Q: The target is a head-tail connector protein from Eubacteriales: MNDTKATIEKFEIDLNELKEFLNIYDNSDDTLLNSLVFAGKQYIKDYTGLTEEEMVEKKESLKIALFLIVSDLYDNRGQQSLQNKRNTMLTSILDMYCKNYLH

The starting design is an 82-residue minibinder: NPDEEDKELLRAIAQLYLQMVEDLLEETDDPKKRRMILRAYNFIKKILENFDKMSMKERARYVLKAAKMMVEIFRALEKDNQ

A model of the two together, with the target as the first chain:
Amino acid sequence: MNDTKATIEKFEIDLNELKEFLNIYDNSDDTLLNSLVFAGKQYIKDYTGLTEEEMVEKKESLKIALFLIVSDLYDNRGQQSLQNKRNTMLTSILDMYCKNYLH
Amino acid sequence: NPDEEDKELLRAIAQLYLQMVEDLLEETDDPKKRRMILRAYNFIKKILENFDKMSMKERARYVLKAAKMMVEIFRALEKDNQ
Repeated sequence: MNDTKATIEKFEIDLNELKEFLNIYDNSDDTLLNSLVFAGKQYIKDYTGLTEEEMVEKKESLKIALFLIVSDLYDNRGQQSLQNKRNTMLTSILDMYCKNYLH
Repeated sequence: NPDEEDKELLRAIAQLYLQMVEDLLEETDDPKKRRMILRAYNFIKKILENFDKMSMKERARYVLKAAKMMVEIFRALEKDNQ
């Protein structure tokens, strides 16, 4: 089914805002950050079951979750396992959006 | 209503952070870390006290700043485990 709503704005973030969140003040990691944003959006979709359109409708609150995911991925890029407390913070937020959470 | 849902989700995130900060204050004795945590507590409490009067841009901006404070707190706590 072709849905004219498919032309609606995609869920996107401002890279400079993300960089400010991460305390990054140069451009050397911009390609990496864009890749992490893509991965983070996919993680949110997989965890919550939200479509892109649904994410756009909740974009301000989901930006918080996305930035936390990217922060975690960026911090742990060359290292594993730091994350039990931060994972709890992230999953507590994401659980608020899960479609199966209501009946 | 998507805008009302997004507003209430931002409120819920701030409420979650307030609870986390209260728990951390009970667990943390180091004066330097306590100062970080108290700064976040006061900021988040002020967000919630004024939440209904804020614009959506203000809500998003302030809750994002609270999230950044929480990340900084957890980074400081993680250093103690290394």

Where do they meet?

A: Binder helices 1 and 3 lie against a mostly helical site. The target offers nonpolar side chains such as F21, I64, M89 and M96, along with charged ones such as K58, E60, D75 and R86. All structures and binding effects here are computed predictions, not laboratory measurements.

Q: Each round alters the parent, the best binder so far. The first change is M to F at position 56, where helix 3 rests on target E60. Better, worse or tie?

A: Worse, by prediction, so M56 stays. No reliable bound arrangement emerges. A rigid ring may be too bulky beside target E60.

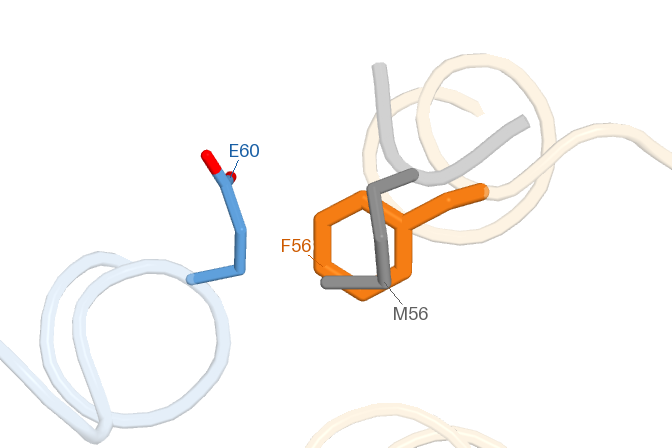
M to F at position 56, with the old side chain gray, the new one orange and target E60 blue. Dashes in these pictures mark polar contacts in a single prediction; the text follows the consensus of the predictions, so the two can differ.

Q: Next is I to M at position 13, in helix 1, where isoleucine touches target I64, I93 and M96. Is that bad news for binding?

A: No, good news: predicted binding rises, and this becomes the parent. Methionine contacts target S61, I64 and Y97, while binder M20 and L24 reach target K85. Its flexible, unbranched chain may help the helix settle.

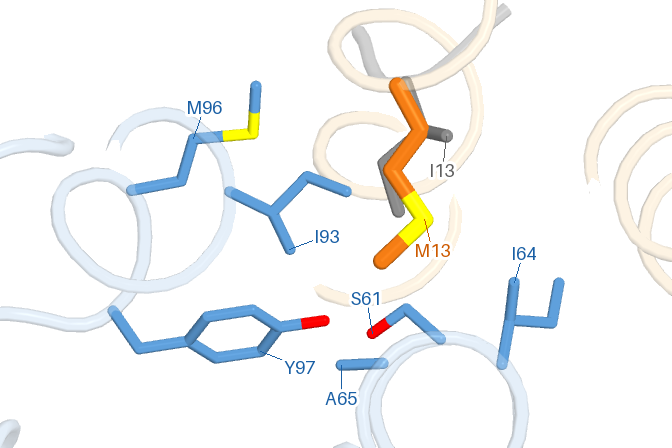
I to M at position 13, near target S61, I64, I93, M96 and Y97.

Q: Binder L9, in helix 1, meets target K58, M96 and Y97. Claim: L to I at position 9 beats the parent. Agree or disagree?

A: Disagree; it is predicted to be about equal, so L9 stays. Isoleucine trades target M96 for S61, apparently an even exchange.

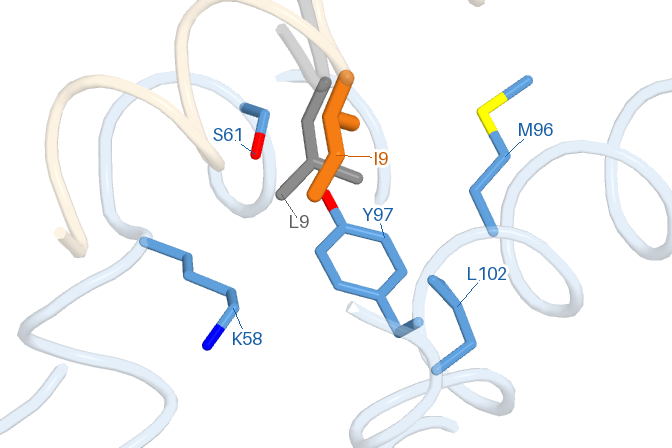
L to I at position 9, near target K58, S61, M96 and Y97.

Q: How would you tag F to L at position 74, whose ring in helix 3 lies against target K85, R86 and M89?

A: Far worse in the model, with no dependable placement, so F74 stays. The broad ring probably covers the methionine and the carbon stems of the charged residues better than leucine can.

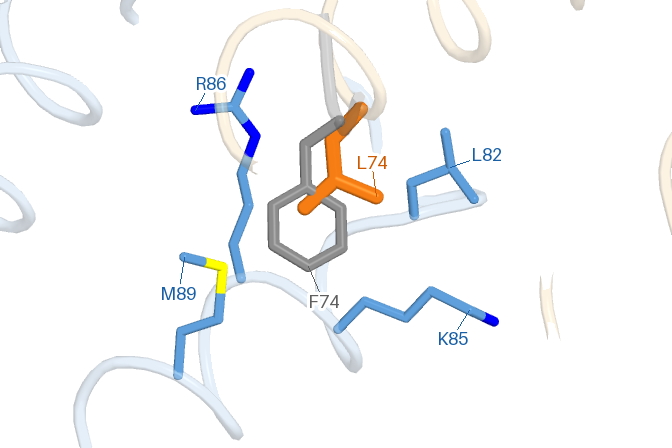
F to L at position 74, near target K85, R86 and M89.

Q: Now take L to A at position 64 with V to A at position 71. Both helix 3 residues touch target F21, and the leucine also meets target I64 and F67. Bad news?

A: Yes, predicted binding suffers greatly, and the pair is dropped. No convincing complex forms. Alanines probably leave gaps around target F21, though their separate costs are unknown.

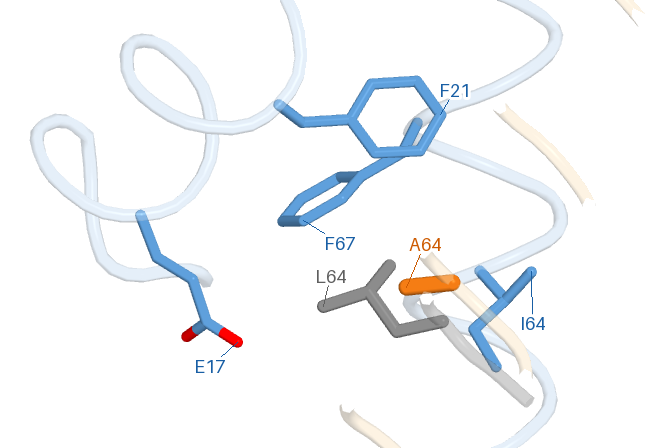
L to A at position 64, near target F21, I64 and F67.

Q: Binder L10 in helix 1 contacts target E60 and S61, while binder E72 in helix 3 grazes target N23. Claim: L to I at position 10 with E to Q at position 72 improves binding. Agreed?

A: No, the prediction is about level, and neither is kept. Both new residues retain the old contacts, which may explain the tie.

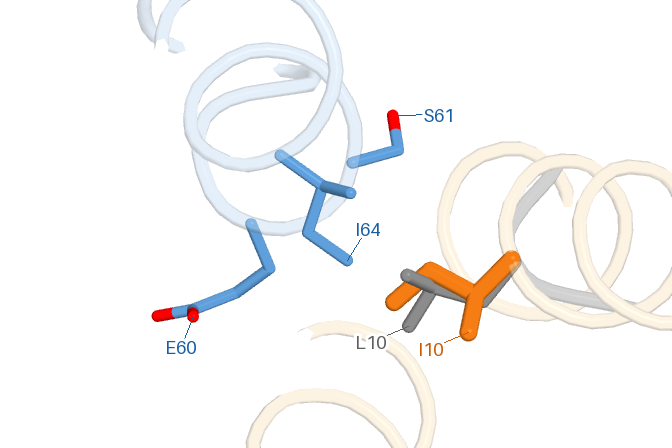
L to I at position 10, near target E60, S61 and I64.

Q: Tag L to Q at position 10, replacing that same leucine against target E60 and S61: better, worse or tie?

A: Far worse by prediction, and the binder's placement becomes uncertain. L10 stays. Despite its polar neighbours, this spot seems to need nonpolar packing, perhaps because a partly buried amide lacks hydrogen-bond partners.

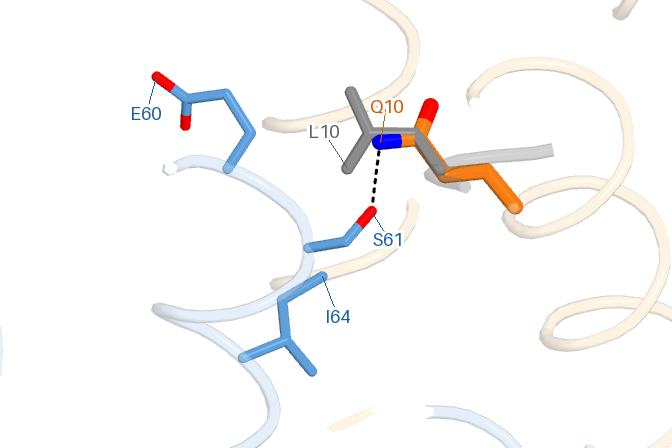
L to Q at position 10, near target E60, S61 and I64.

Q: In helix 1, binder A12 touches target M96 and binder Y17 touches target M89. Frankly, is A to G at position 12 with Y to F at position 17 bad news?

A: No, predicted binding rises sharply, and both enter the parent. Glycine only brushes target M96, while phenylalanine contacts target L68 as well as M89. Losing the hydroxyl may suit this nonpolar patch, but neither change can take sole credit.

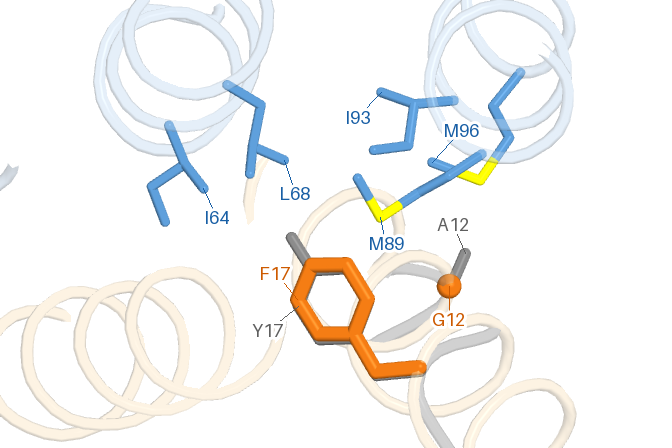
A to G at position 12 and Y to F at position 17, near target L68, M89 and M96.

Q: Binder D29 sits in a loop without lasting target contact. Claim: D to K at position 29 makes a better binder. Agree?

A: Disagree; modelled binding is about equal, and D29 stays. Lysine makes no steady contact either, so the reversed charge is probably too distant to matter.

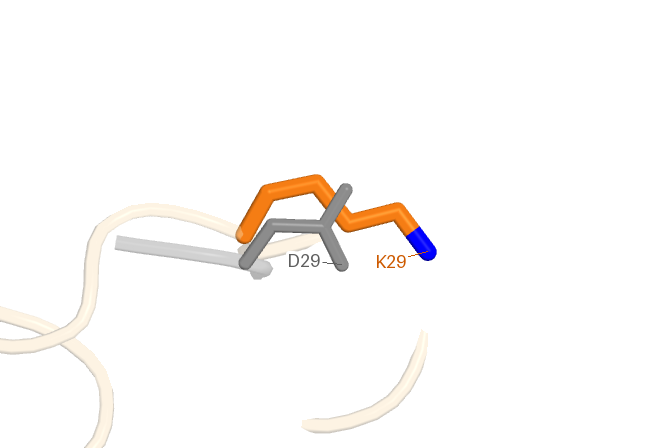
D to K at position 29, with no target residue close enough to draw.

Q: Binder M13 now nestles among target S61, I64, A65 and I93. Which tag fits M to R at position 13?

A: Far worse, with no trustworthy complex predicted, so M13 stays. Arginine would likely bury a charge among mostly nonpolar groups.

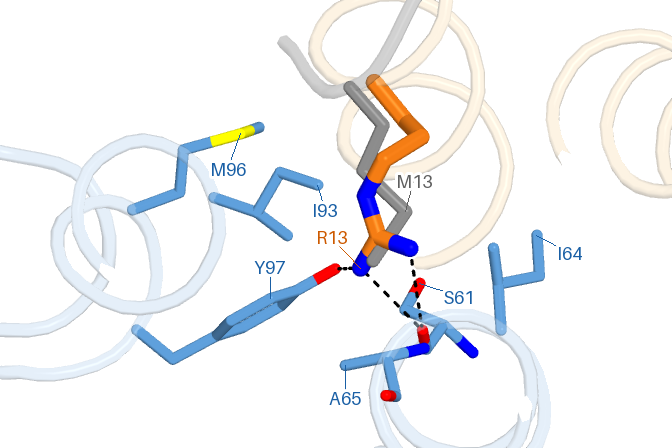
M to R at position 13, near target S61, I64, A65 and I93.

Q: This round pairs L to I at position 9 with M to L at position 56. The former site touches target K58, M96 and Y97, the latter target E60. Bad news?

A: No, neutral news in the model, and the parent stands. Both positions keep their partners. Binder I9 adds target S61 while binder L10 loses target E60, so gains and losses may cancel.

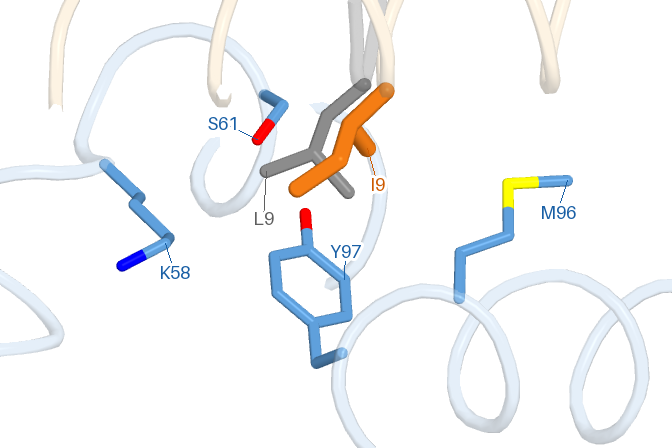
L to I at position 9, beside target K58, S61, M96 and Y97.

Q: Binder L9 still meets target K58, M96 and Y97, while binder V21, also in helix 1, has no steady target partner. Claim: L to I at position 9 with V to S at position 21 beats the parent. Agree?

A: Disagree; it is predicted to bind worse, and both are dropped. Isoleucine swaps target M96 for S61, and serine stays off the target. Serine might weaken the binder's own fold, but the effects aren't separated.

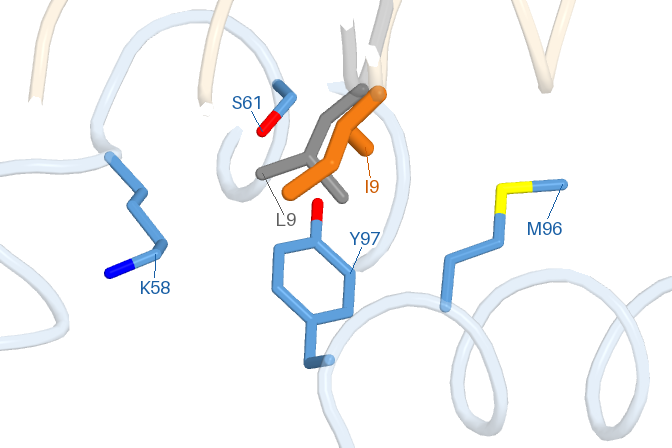
L to I at position 9, with target K58, S61, M96 and Y97.

Q: Binder R75, in helix 3, forms a salt bridge with target D75 and a hydrogen bond to target L22's backbone, though it sits near positive target R86. Your tag for R to E at position 75?

A: Far worse, as computed, so R75 stays. Both bonds vanish, and binder V71 loses target F21 and S71. Glutamate's negative charge near target D75 probably turns attraction into repulsion.

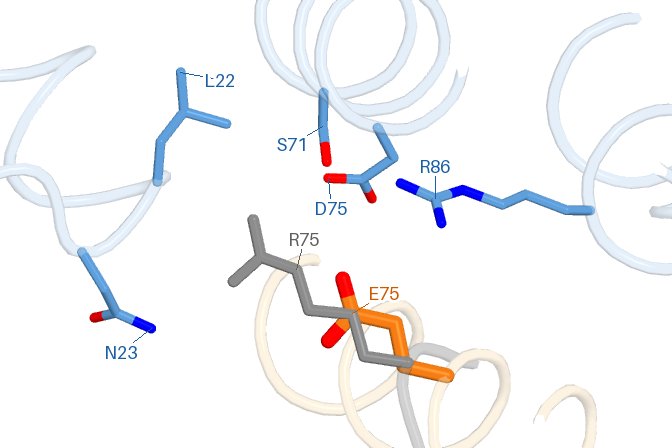
R to E at position 75, near target L22, D75 and R86.

Q: Binder D6, in helix 1, touches target K58 and hydrogen-bonds to target E60's backbone and S61's backbone and side chain. Binder R75 holds target L22 and D75. Is D to Y at position 6 with R to K at position 75 bad news?

A: Yes, predicted binding falls steeply, no credible arrangement emerges, and neither is kept. Tyrosine may disrupt the compact hydrogen-bond network, while lysine keeps the charge but lacks arginine's reach. Either or both could be responsible.

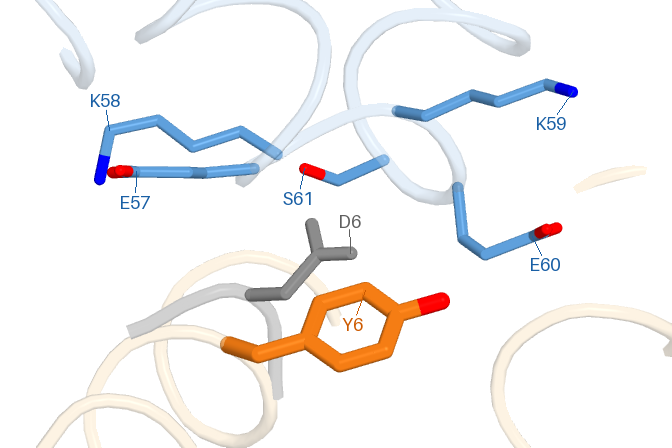
D to Y at position 6, near target K58, E60 and S61.

Q: Back to the leucine against target K58, M96 and Y97: is L to Q at position 9 better, worse or a tie?

A: Worse in the prediction, so L9 stays. Glutamine keeps target M96 and Y97 and hydrogen-bonds to M96's backbone, but loses K58. The new bond apparently doesn't repay the lost nonpolar packing.

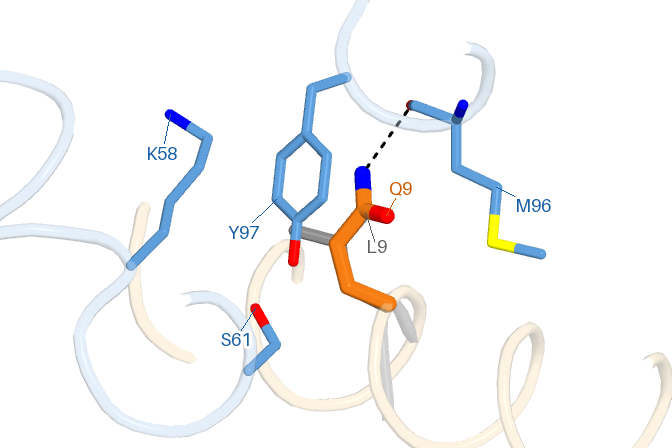
L to Q at position 9, near target K58, M96 and Y97.

Q: Binder F17 presses against target L68 and M89. Honestly, does F to V at position 17 hurt?

A: Yes, modelled binding suffers badly, and F17 stays. Valine has no lasting target contact, and binder P2, D6 and L10 lose contacts too. It is probably too short to reach the patch a ring can touch.

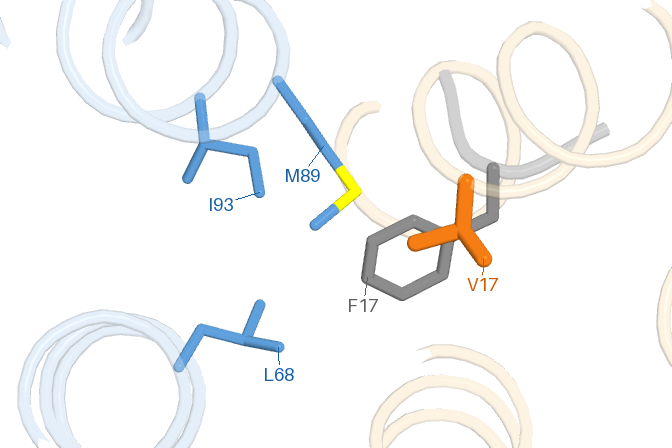
F to V at position 17, near target L68, M89 and I93.

Q: Binder M56 still rests on target E60. Claim: M to L at position 56, alone, improves on the parent. Agree or disagree?

A: Agree, it is predicted to bind better and becomes the parent. Leucine also touches target E60, and binder E78 no longer sits near like-charged target D75, though these contacts hardly explain the gain. The earlier tie suggests that isoleucine at position 9 offsets this benefit.

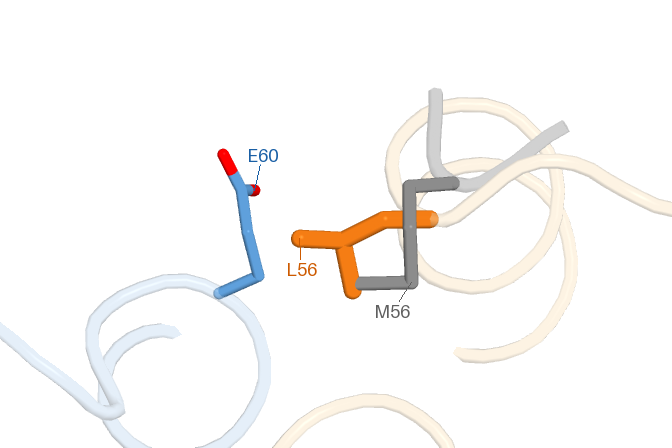
M to L at position 56, beside target E60.

Q: How would you tag E to D at position 72, where glutamate only skims target N23?

A: A predicted tie, so E72 stays. Aspartate skims the same residue, suggesting a peripheral position, although binder K68 loses its hydrogen bond to target E20's backbone.

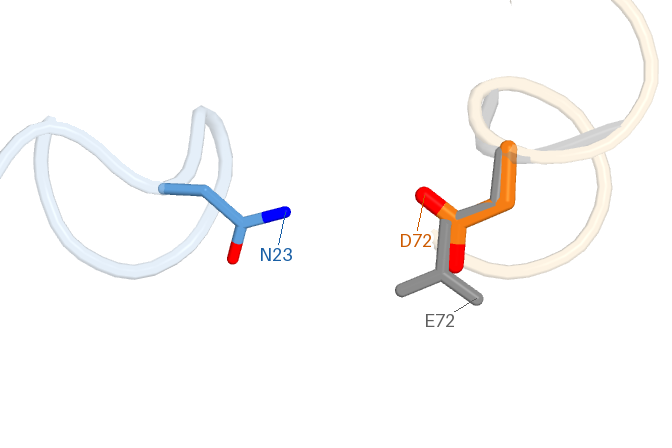
E to D at position 72, beside target N23.

Q: Binder K33, in helix 2, has no steady target contact, and binder E78, in helix 3, forms a salt bridge with target R86. Is K to I at position 33 with E to Q at position 78 bad news?

A: Yes, expected binding drops sharply, and the parent stands. Isoleucine stays off the target, while glutamine loses the bridge and touches target Q83. The lost charge pair is a plausible cause, but position 33 may contribute through the binder's fold.

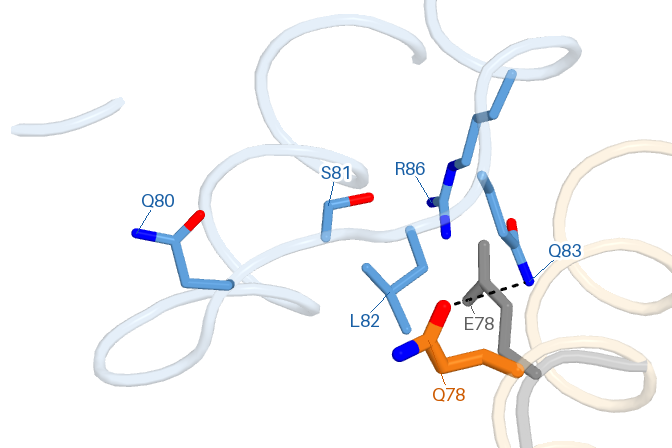
E to Q at position 78, near target Q83 and R86.

Q: Which design is best overall?

A: The one carrying A to G at position 12, I to M at position 13, Y to F at position 17 and M to L at position 56. It is predicted to bind far better than the start, with a confidently modelled interface.

Its sequence is: NPDEEDKELLRGMAQLFLQMVEDLLEETDDPKKRRMILRAYNFIKKILENFDKMSLKERARYVLKAAKMMVEIFRALEKDNQ

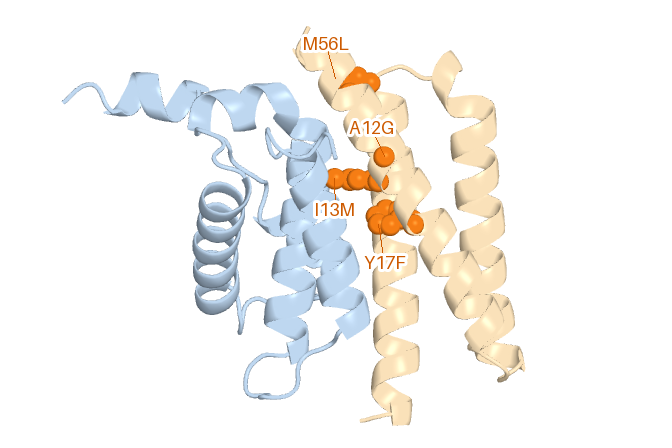
The final complex, with the target pale blue, the binder pale orange and side chains that differ from the start as orange spheres.

Q: So what does this target want from a binder?

A: In helix 1, the predictions favor nonpolar packing: leucine at position 9, leucine or isoleucine at 10, methionine at 13 against target I64 and I93, and a ring at 17 against target L68 and M89. The best ring seen there is phenylalanine, tested together with glycine at 12.

In helix 3, they favor leucine at 56, phenylalanine at 74, and keeping binder L64 and V71 over target F21. Arginine at 75 suits target D75. Binder D6's hydrogen bonds and binder E78's bridge to target R86 also look worth preserving, though that evidence comes from paired changes.

The predictions argue against glutamine at 9 or 10, arginine at 13, a bulky ring at 56, a negative charge at 75, and shrinking the side chains at 17, at 74, or at 64 and 71 together.